# Mutating a nanobody against a family 81 glycoside hydrolase

The target is a glycoside hydrolase family 81 protein from Mycenaceae, possibly a single domain: MYTNPPTFCPNMRFTIFASALFAAVGLVHAADDRLLFTIPAGDSMDKFTADFTDACTNWQPALDQGLTFVEALVEPGDFSGKNADTEAKIVCSFTDGTTIETFTNDVAASLGATPA

Starting nanobody, numbered sequentially along its chain: QVQLQESGGGLVAAGGSLRLSCAASGNTFGIIVMGWYRQAPGKERELVASISRDGIAQYADSVKGRFTISRDNAKNTVYLAMASLKPEDTAVYYCAAIKPKELSPSGSILKVDQYWGQGTQVTVSS

Here is the predicted structure of the unmutated complex.
Amino acid sequence: MYTNPPTFCPNMRFTIFASALFAAVGLVHAADDRLLFTIPAGDSMDKFTADFTDACTNWQPALDQGLTFVEALVEPGDFSGKNADTEAKIVCSFTDGTTIETFTNDVAASLGATPA
Amino acid sequence: QVQLQESGGGLVAAGGSLRLSCAASGNTFGIIVMGWYRQAPGKERELVASISRDGIAQYADSVKGRFTISRDNAKNTVYLAMASLKPEDTAVYYCAAIKPKELSPSGSILKVDQYWGQGTQVTVSS
């Protein structure tokens, strides 16, 4: 669950109210590691999803580090749920067994997707 | 809370084949990746092959074309078919399973736990 802009707590005291609202916005933004990209011109979302997944799983810099593939996610649309034909929220991640390392920007760039 | 049991190791001549098996038991719900690592004497453990729950496989360059990973979801078991074995494939082979430890609000994986089997020896004689 992302946050904040829709979250409001009416029982807060005046001072606490302002602080809680500000903190909730910051927490949601920090926890969402998906990045928003415009898919390559001429691609369908299905094609981009297949290409991103294949490029991510075979990402040679991650393989060279001996990292294990975790996930490639493509969710059509922007963070407001609009532009589902042309934009996607994406993640490409690998692990060393404890921590997650992402290659999302590099993989997207290799396919001609651009930050939105 | 995940137990992994390897089998199928042994001694084989160069050019030969072996098939490793790894059965997962215990709290296996949510395993997203299973795979095989190996460790030769005096070397660090290295990834050999992994397979996601969706069937996406990954291979180390040194084994591509010779090894095939597969899985049987009904049995929570993964297999490593090893062909054209070379003396440099000699190692203890460990099964591993990866589960999410922490998810983002959107459901992406932020942290994992990795579980290990006890290992099975593969020895390839020249």

All structures and binding effects described here are computed rather than measured.

## Trial 1: Q58→L

What does leucine do at CDR2 position 58?

Prediction: Affinity decreases sharply. Binder Q58 hydrogen-bonds to the backbone of target L67 and F69. Leucine rests against target L63 and F69 but cannot make those bonds, which probably explains the loss, and the nanobody repositions. The starting design remains the parent, the running best.

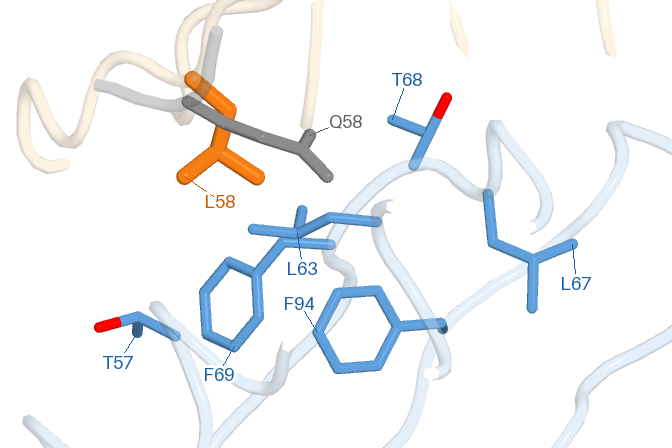
Q58→L near target L63, L67 and F69, with the old side chain gray, the new one orange and target residues blue. Throughout, dashed lines are the polar contacts of just the one model drawn; the text counts only contacts that most of the models share.

## Trial 2: V112→I

How does a slightly larger side chain fare here in CDR3?

Prediction: It ranks higher and becomes the parent. Isoleucine keeps valine's contacts with target T95 and G97 and trades T98 for I100, plausibly a better hydrophobic partner.

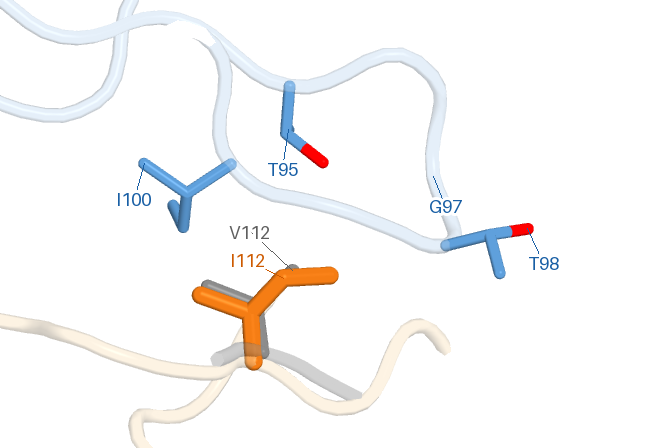
V112→I with target T95, G97, T98 and I100.

## Trial 3: S104→T, S108→R, L110→I, I112→V

What follows from these CDR3 mutations, including a return to valine?

Prediction: The variant is superior by the score and becomes the parent. Binder R108 replaces serine's hydrogen bond to target D33 with salt bridges to D33 and E71, a natural match for these acids. Binder T104 settles against target A31.

As the nanobody shifts, its I110 and V112 form backbone hydrogen bonds with target I100 and T98, respectively, while its I109 leaves target V70 and E71 for I100. No single mutation can take the credit.

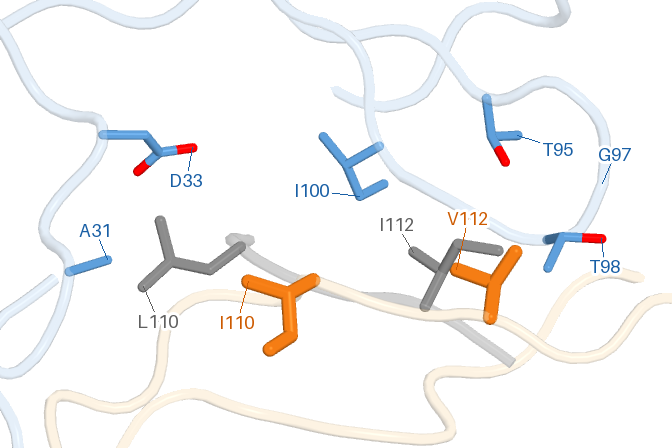
I112→V and L110→I with target D33, T98 and I100.

## Trial 4: A57→Q, Q58→M, S106→Y, G107→H

How do paired mutations in CDR2 and CDR3 compare with the parent?

Prediction: They rank lower and are dropped. Binder M58 touches target T57 and F69 but lacks glutamine's backbone bonds, a possible cause. Binder H107 reaches target V28, while the new Q57 and Y106 find no lasting partner in the altered binding position.

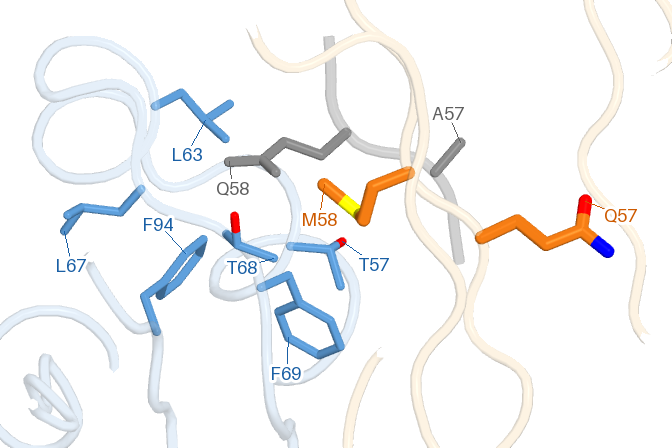
Q58→M and A57→Q near target T57, L67 and F69.

## Trial 5: I98→T, G107→V, R108→Y, I109→Q

What is the effect of this CDR3 set?

Prediction: It is expected to diminish binding greatly, so the parent stays. Binder position 108 loses its salt bridges, position 98 leaves target T68, and position 109 gives up target I100 to graze T99. Binder V107 adds no contact. Both charge pairing and hydrophobic contact disappear as the nanobody moves, and either could matter.

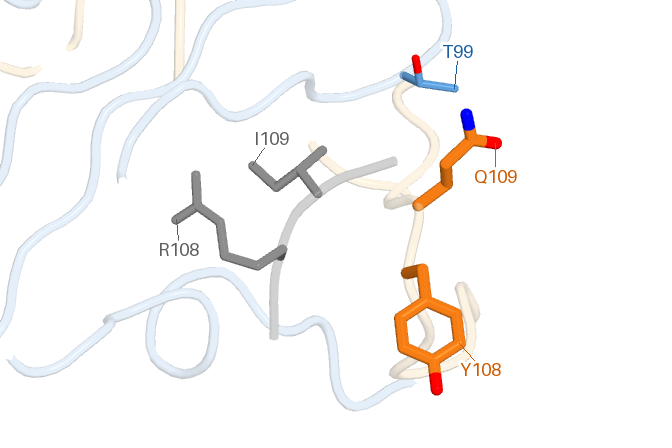
R108→Y and I109→Q near target T99, with the old binder overlaid on the new pose.

## Trial 6: I109→F

What does an aromatic ring do at this CDR3 position?

Prediction: Affinity decreases, and isoleucine stays. Phenylalanine retains target I100 and adds V70, while binder K64 gains a hydrogen bond to target N58. These extra contacts leave the decline unexplained.

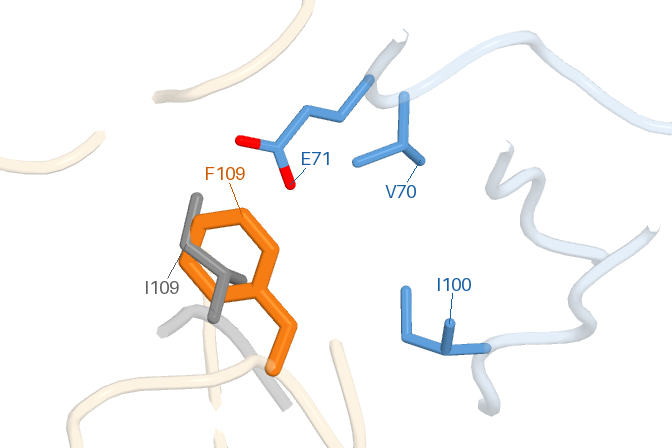
I109→F with target V70, E71 and I100.

## Trial 7: Q58→V, T104→V, P105→Y, D113→N

How does valine in CDR2 fare alongside these CDR3 mutations?

Prediction: The variant ranks about level, and the parent is kept. Binder V58 touches only target F69, without the backbone bonds. Binder V104 keeps target A31, while Y105 and N113 merely brush the target. New contacts, binder V33 with target V70 and binder S106 with target D32, may compensate. Q58 is therefore not indispensable in every setting.

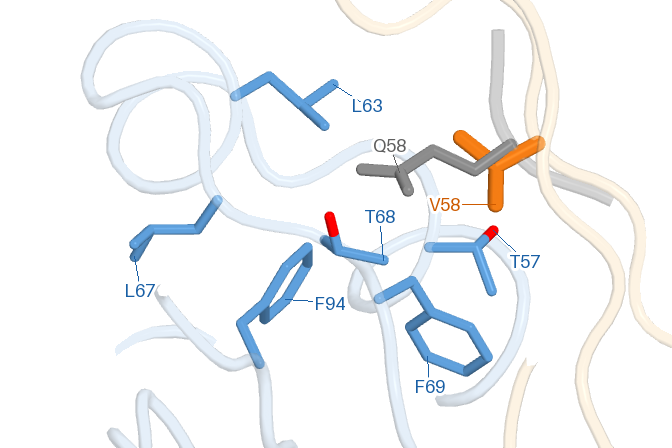
Q58→V near target L63, L67 and F69.

## Trial 8: S52→T

What does an added methyl group do in CDR2?

Prediction: It is expected to boost binding, and T52 enters the parent. Both serine and threonine lie against target F69. The methyl may fit the ring more snugly, though no new partner appears.

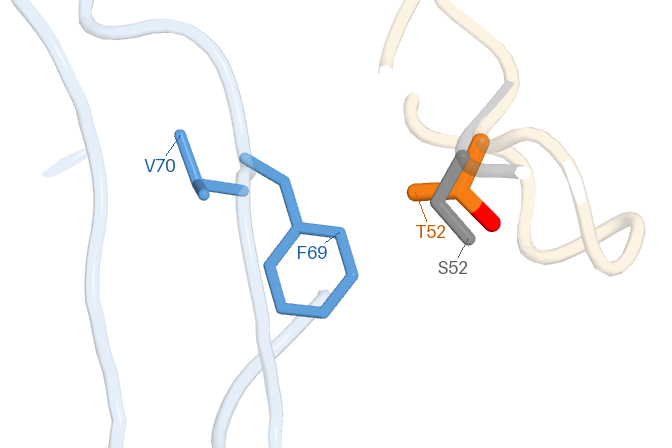
S52→T beside target F69 and V70.

## Trial 9: T104→S

What happens when this CDR3 position returns to serine?

Prediction: Affinity is essentially unchanged, so threonine stays. In the current parent it only grazes target H29, whereas serine rests against target A31. The methyl seems unimportant here.

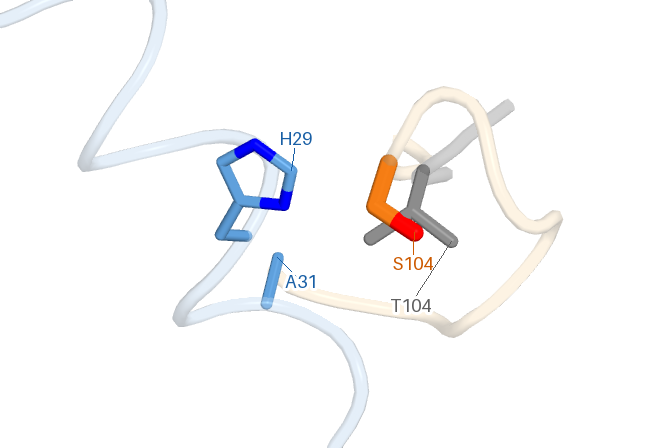
T104→S with target H29 and A31.

## Trial 10: Q58→H

How does another polar side chain compare at this CDR2 position?

Prediction: Histidine is far inferior by the score and is discarded. It touches target L63 and F69 but bonds to the backbone of T57 instead of L67 and F69. Binder D61 also loses its hydrogen bond to target Q60. Polarity alone seems insufficient without glutamine's reach and geometry.

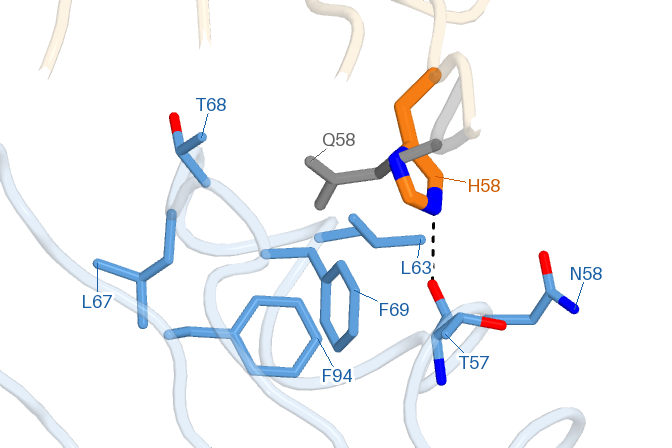
Q58→H with target T57, L63, L67 and F69.

## Trial 11: R108→D

What does reversing this CDR3 charge do?

Prediction: The variant ranks lower, and arginine stays. Aspartate forms a salt bridge with target R34 but sits near target D33 and E71, arginine's former partners. Repulsion probably outweighs the new pairing.

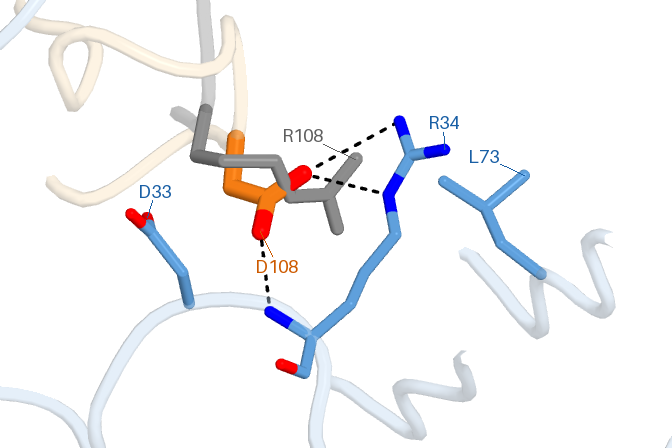
R108→D near target D33 and R34, with the old binder overlaid on the new pose.

## Trial 12: I32→L, Y59→W, T104→A, V112→D

What results from mutating all three CDRs together?

Prediction: The variant ranks far lower and is dropped. It cannot be placed reliably on the target, so its contacts are unknown. In the parent, binder I32, Y59 and T104 are peripheral, whereas V112 nestles against target T95, G97 and T98. A charge there is a plausible but unproven culprit.

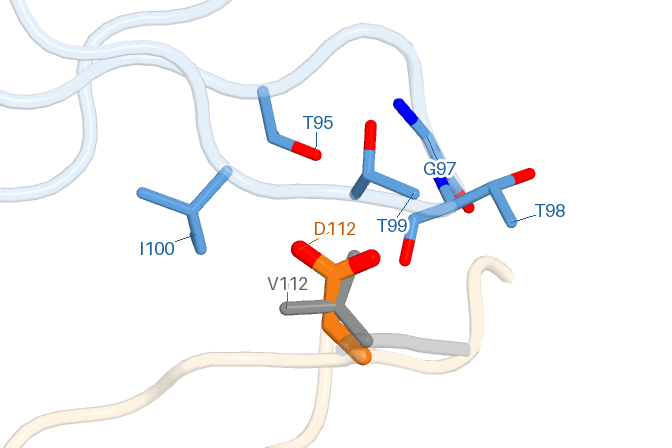
V112→D near target T95, G97 and T98, with the variant overlaid on the parent's pose.

## Trial 13: I110→V

What is the effect of shortening this CDR3 side chain?

Prediction: The two are comparable by the score, and isoleucine remains. Both only skim target T98, T99 and I100, so the missing carbon probably contributes little.

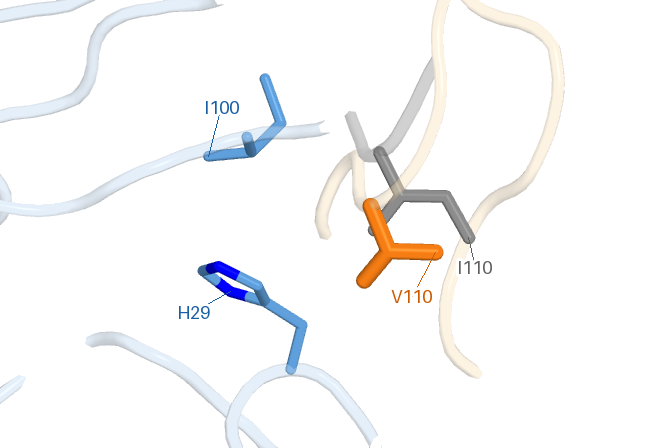
I110→V near target H29 and I100.

## Trial 14: I109→L

Does the branching of this CDR3 side chain matter?

Prediction: Affinity holds about steady, and the parent is retained. Leucine meets target I100 just as isoleucine does, suggesting that either aliphatic shape suits the site.

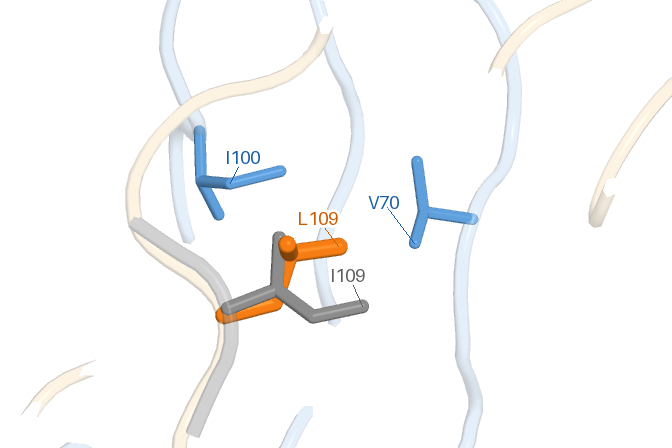
I109→L with target V70 and I100.

## Trial 15: Q58→I

How does isoleucine fare at this CDR2 position?

Prediction: It is inferior by the score, so glutamine stays. Isoleucine contacts target T57 and F69, but the bonds to the target's L67 and F69 backbone vanish, as does the bond from binder D61 to target Q60. Hydrophobic contact apparently does not make up the difference.

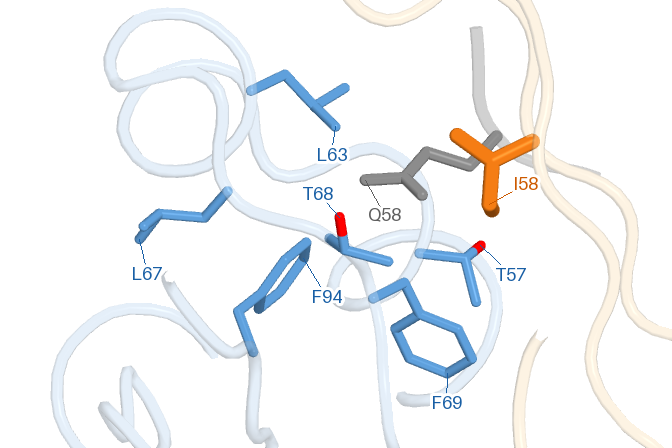
Q58→I near target T57, L67 and F69.

## Trial 16: I110→R

What does another arginine do in CDR3?

Prediction: It is expected to diminish binding and is not kept. Like isoleucine, it touches the target only lightly, here at A30, T99 and I100. Binder R108 loses its salt bridge to target D33, so the cost may be indirect.

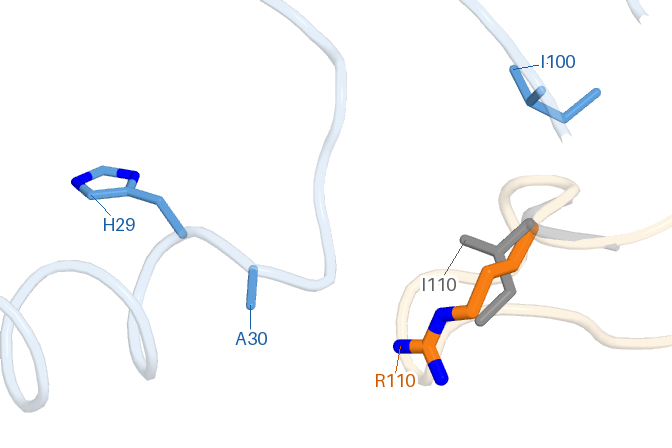
I110→R near target H29, A30 and I100.

## Trial 17: I98→Y

How does tyrosine compare near the start of CDR3?

Prediction: It ranks lower, leaving the parent unchanged. Tyrosine keeps isoleucine's contact with target T68 and adds T95, but the bridge from binder R108 to target D33 is again lost. The larger ring may disturb the loop.

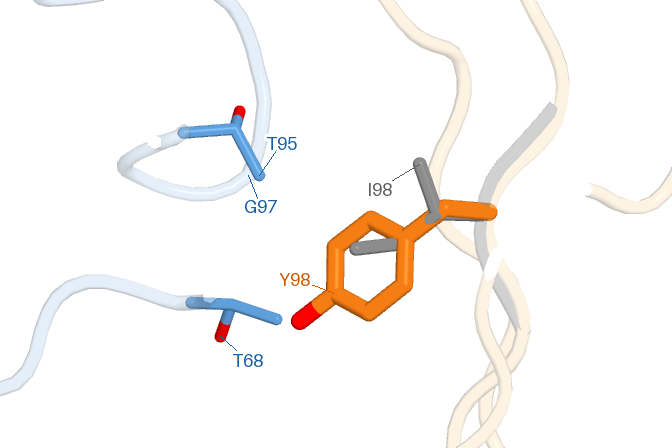
I98→Y with target T68, T95 and G97, with the old binder overlaid on the new pose.

## Trial 18: I56→T, I109→T, I110→L, Q114→K

What comes of this combination across CDR2 and CDR3?

Prediction: Affinity decreases steeply, and the parent stands. Binder T56 keeps target F69 but loses T57, T109 swaps target I100 for a hydrogen bond to E101, and K114 loosens the contact with target G97. The nanobody shifts, and its L110 engages target D33 and I100. Replacing hydrophobic isoleucines with threonines may be costly, though neither change is isolated.

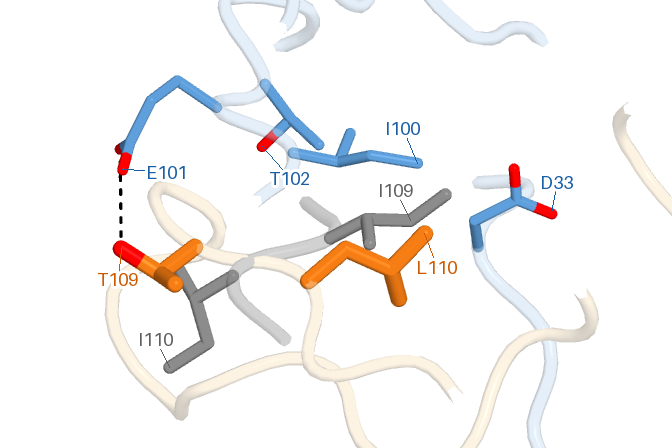
I110→L and I109→T with target D33, I100 and E101, with the old binder overlaid on the new pose.

## The resulting design

The best design is the one from trial 8, carrying S52→T, S104→T, S108→R and L110→I. It ranks far higher than the start, and its interface is modelled with confidence.

Final sequence: QVQLQESGGGLVAAGGSLRLSCAASGNTFGIIVMGWYRQAPGKERELVASITRDGIAQYADSVKGRFTISRDNAKNTVYLAMASLKPEDTAVYYCAAIKPKELTPSGRIIKVDQYWGQGTQVTVSS

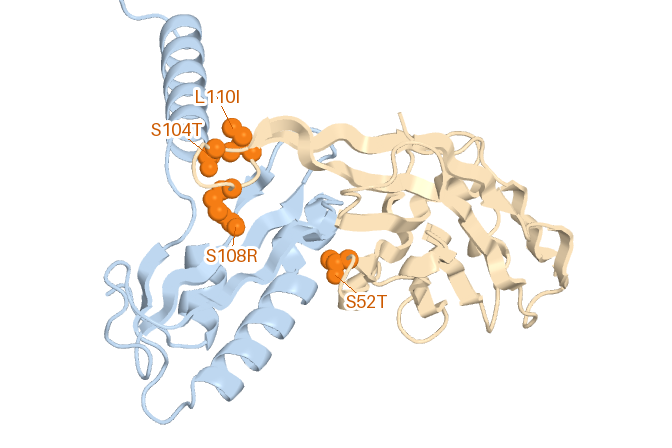
The final complex, with the target pale blue, the binder pale orange and side chains that differ from the start as orange spheres.

## What this target wants from a binder

Around target F69, the predictions favor threonine at binder position 52 and glutamine at 58, which bonds to the target's L67 and F69 backbone. Binder I56 adds hydrophobic contact, while framework Y37 and D61 hydrogen-bond to target T68 and Q60, though none of these is tested alone.

In CDR3, they favor arginine at 108, facing target D33 and E71, and moderately sized aliphatic side chains nearby: I98 against target T68, isoleucine or leucine at 109 against target I100, and valine at 112 beside target T95, G97 and T98. Isoleucine at 112 also ranks well in the starting background. Binder position 104 accepts serine or threonine, and 110 valine or isoleucine.

The predictions argue against replacing binder Q58 on its own, an acid at 108, arginine at 110, and aromatic rings at 98 or 109, even when those rings add contacts.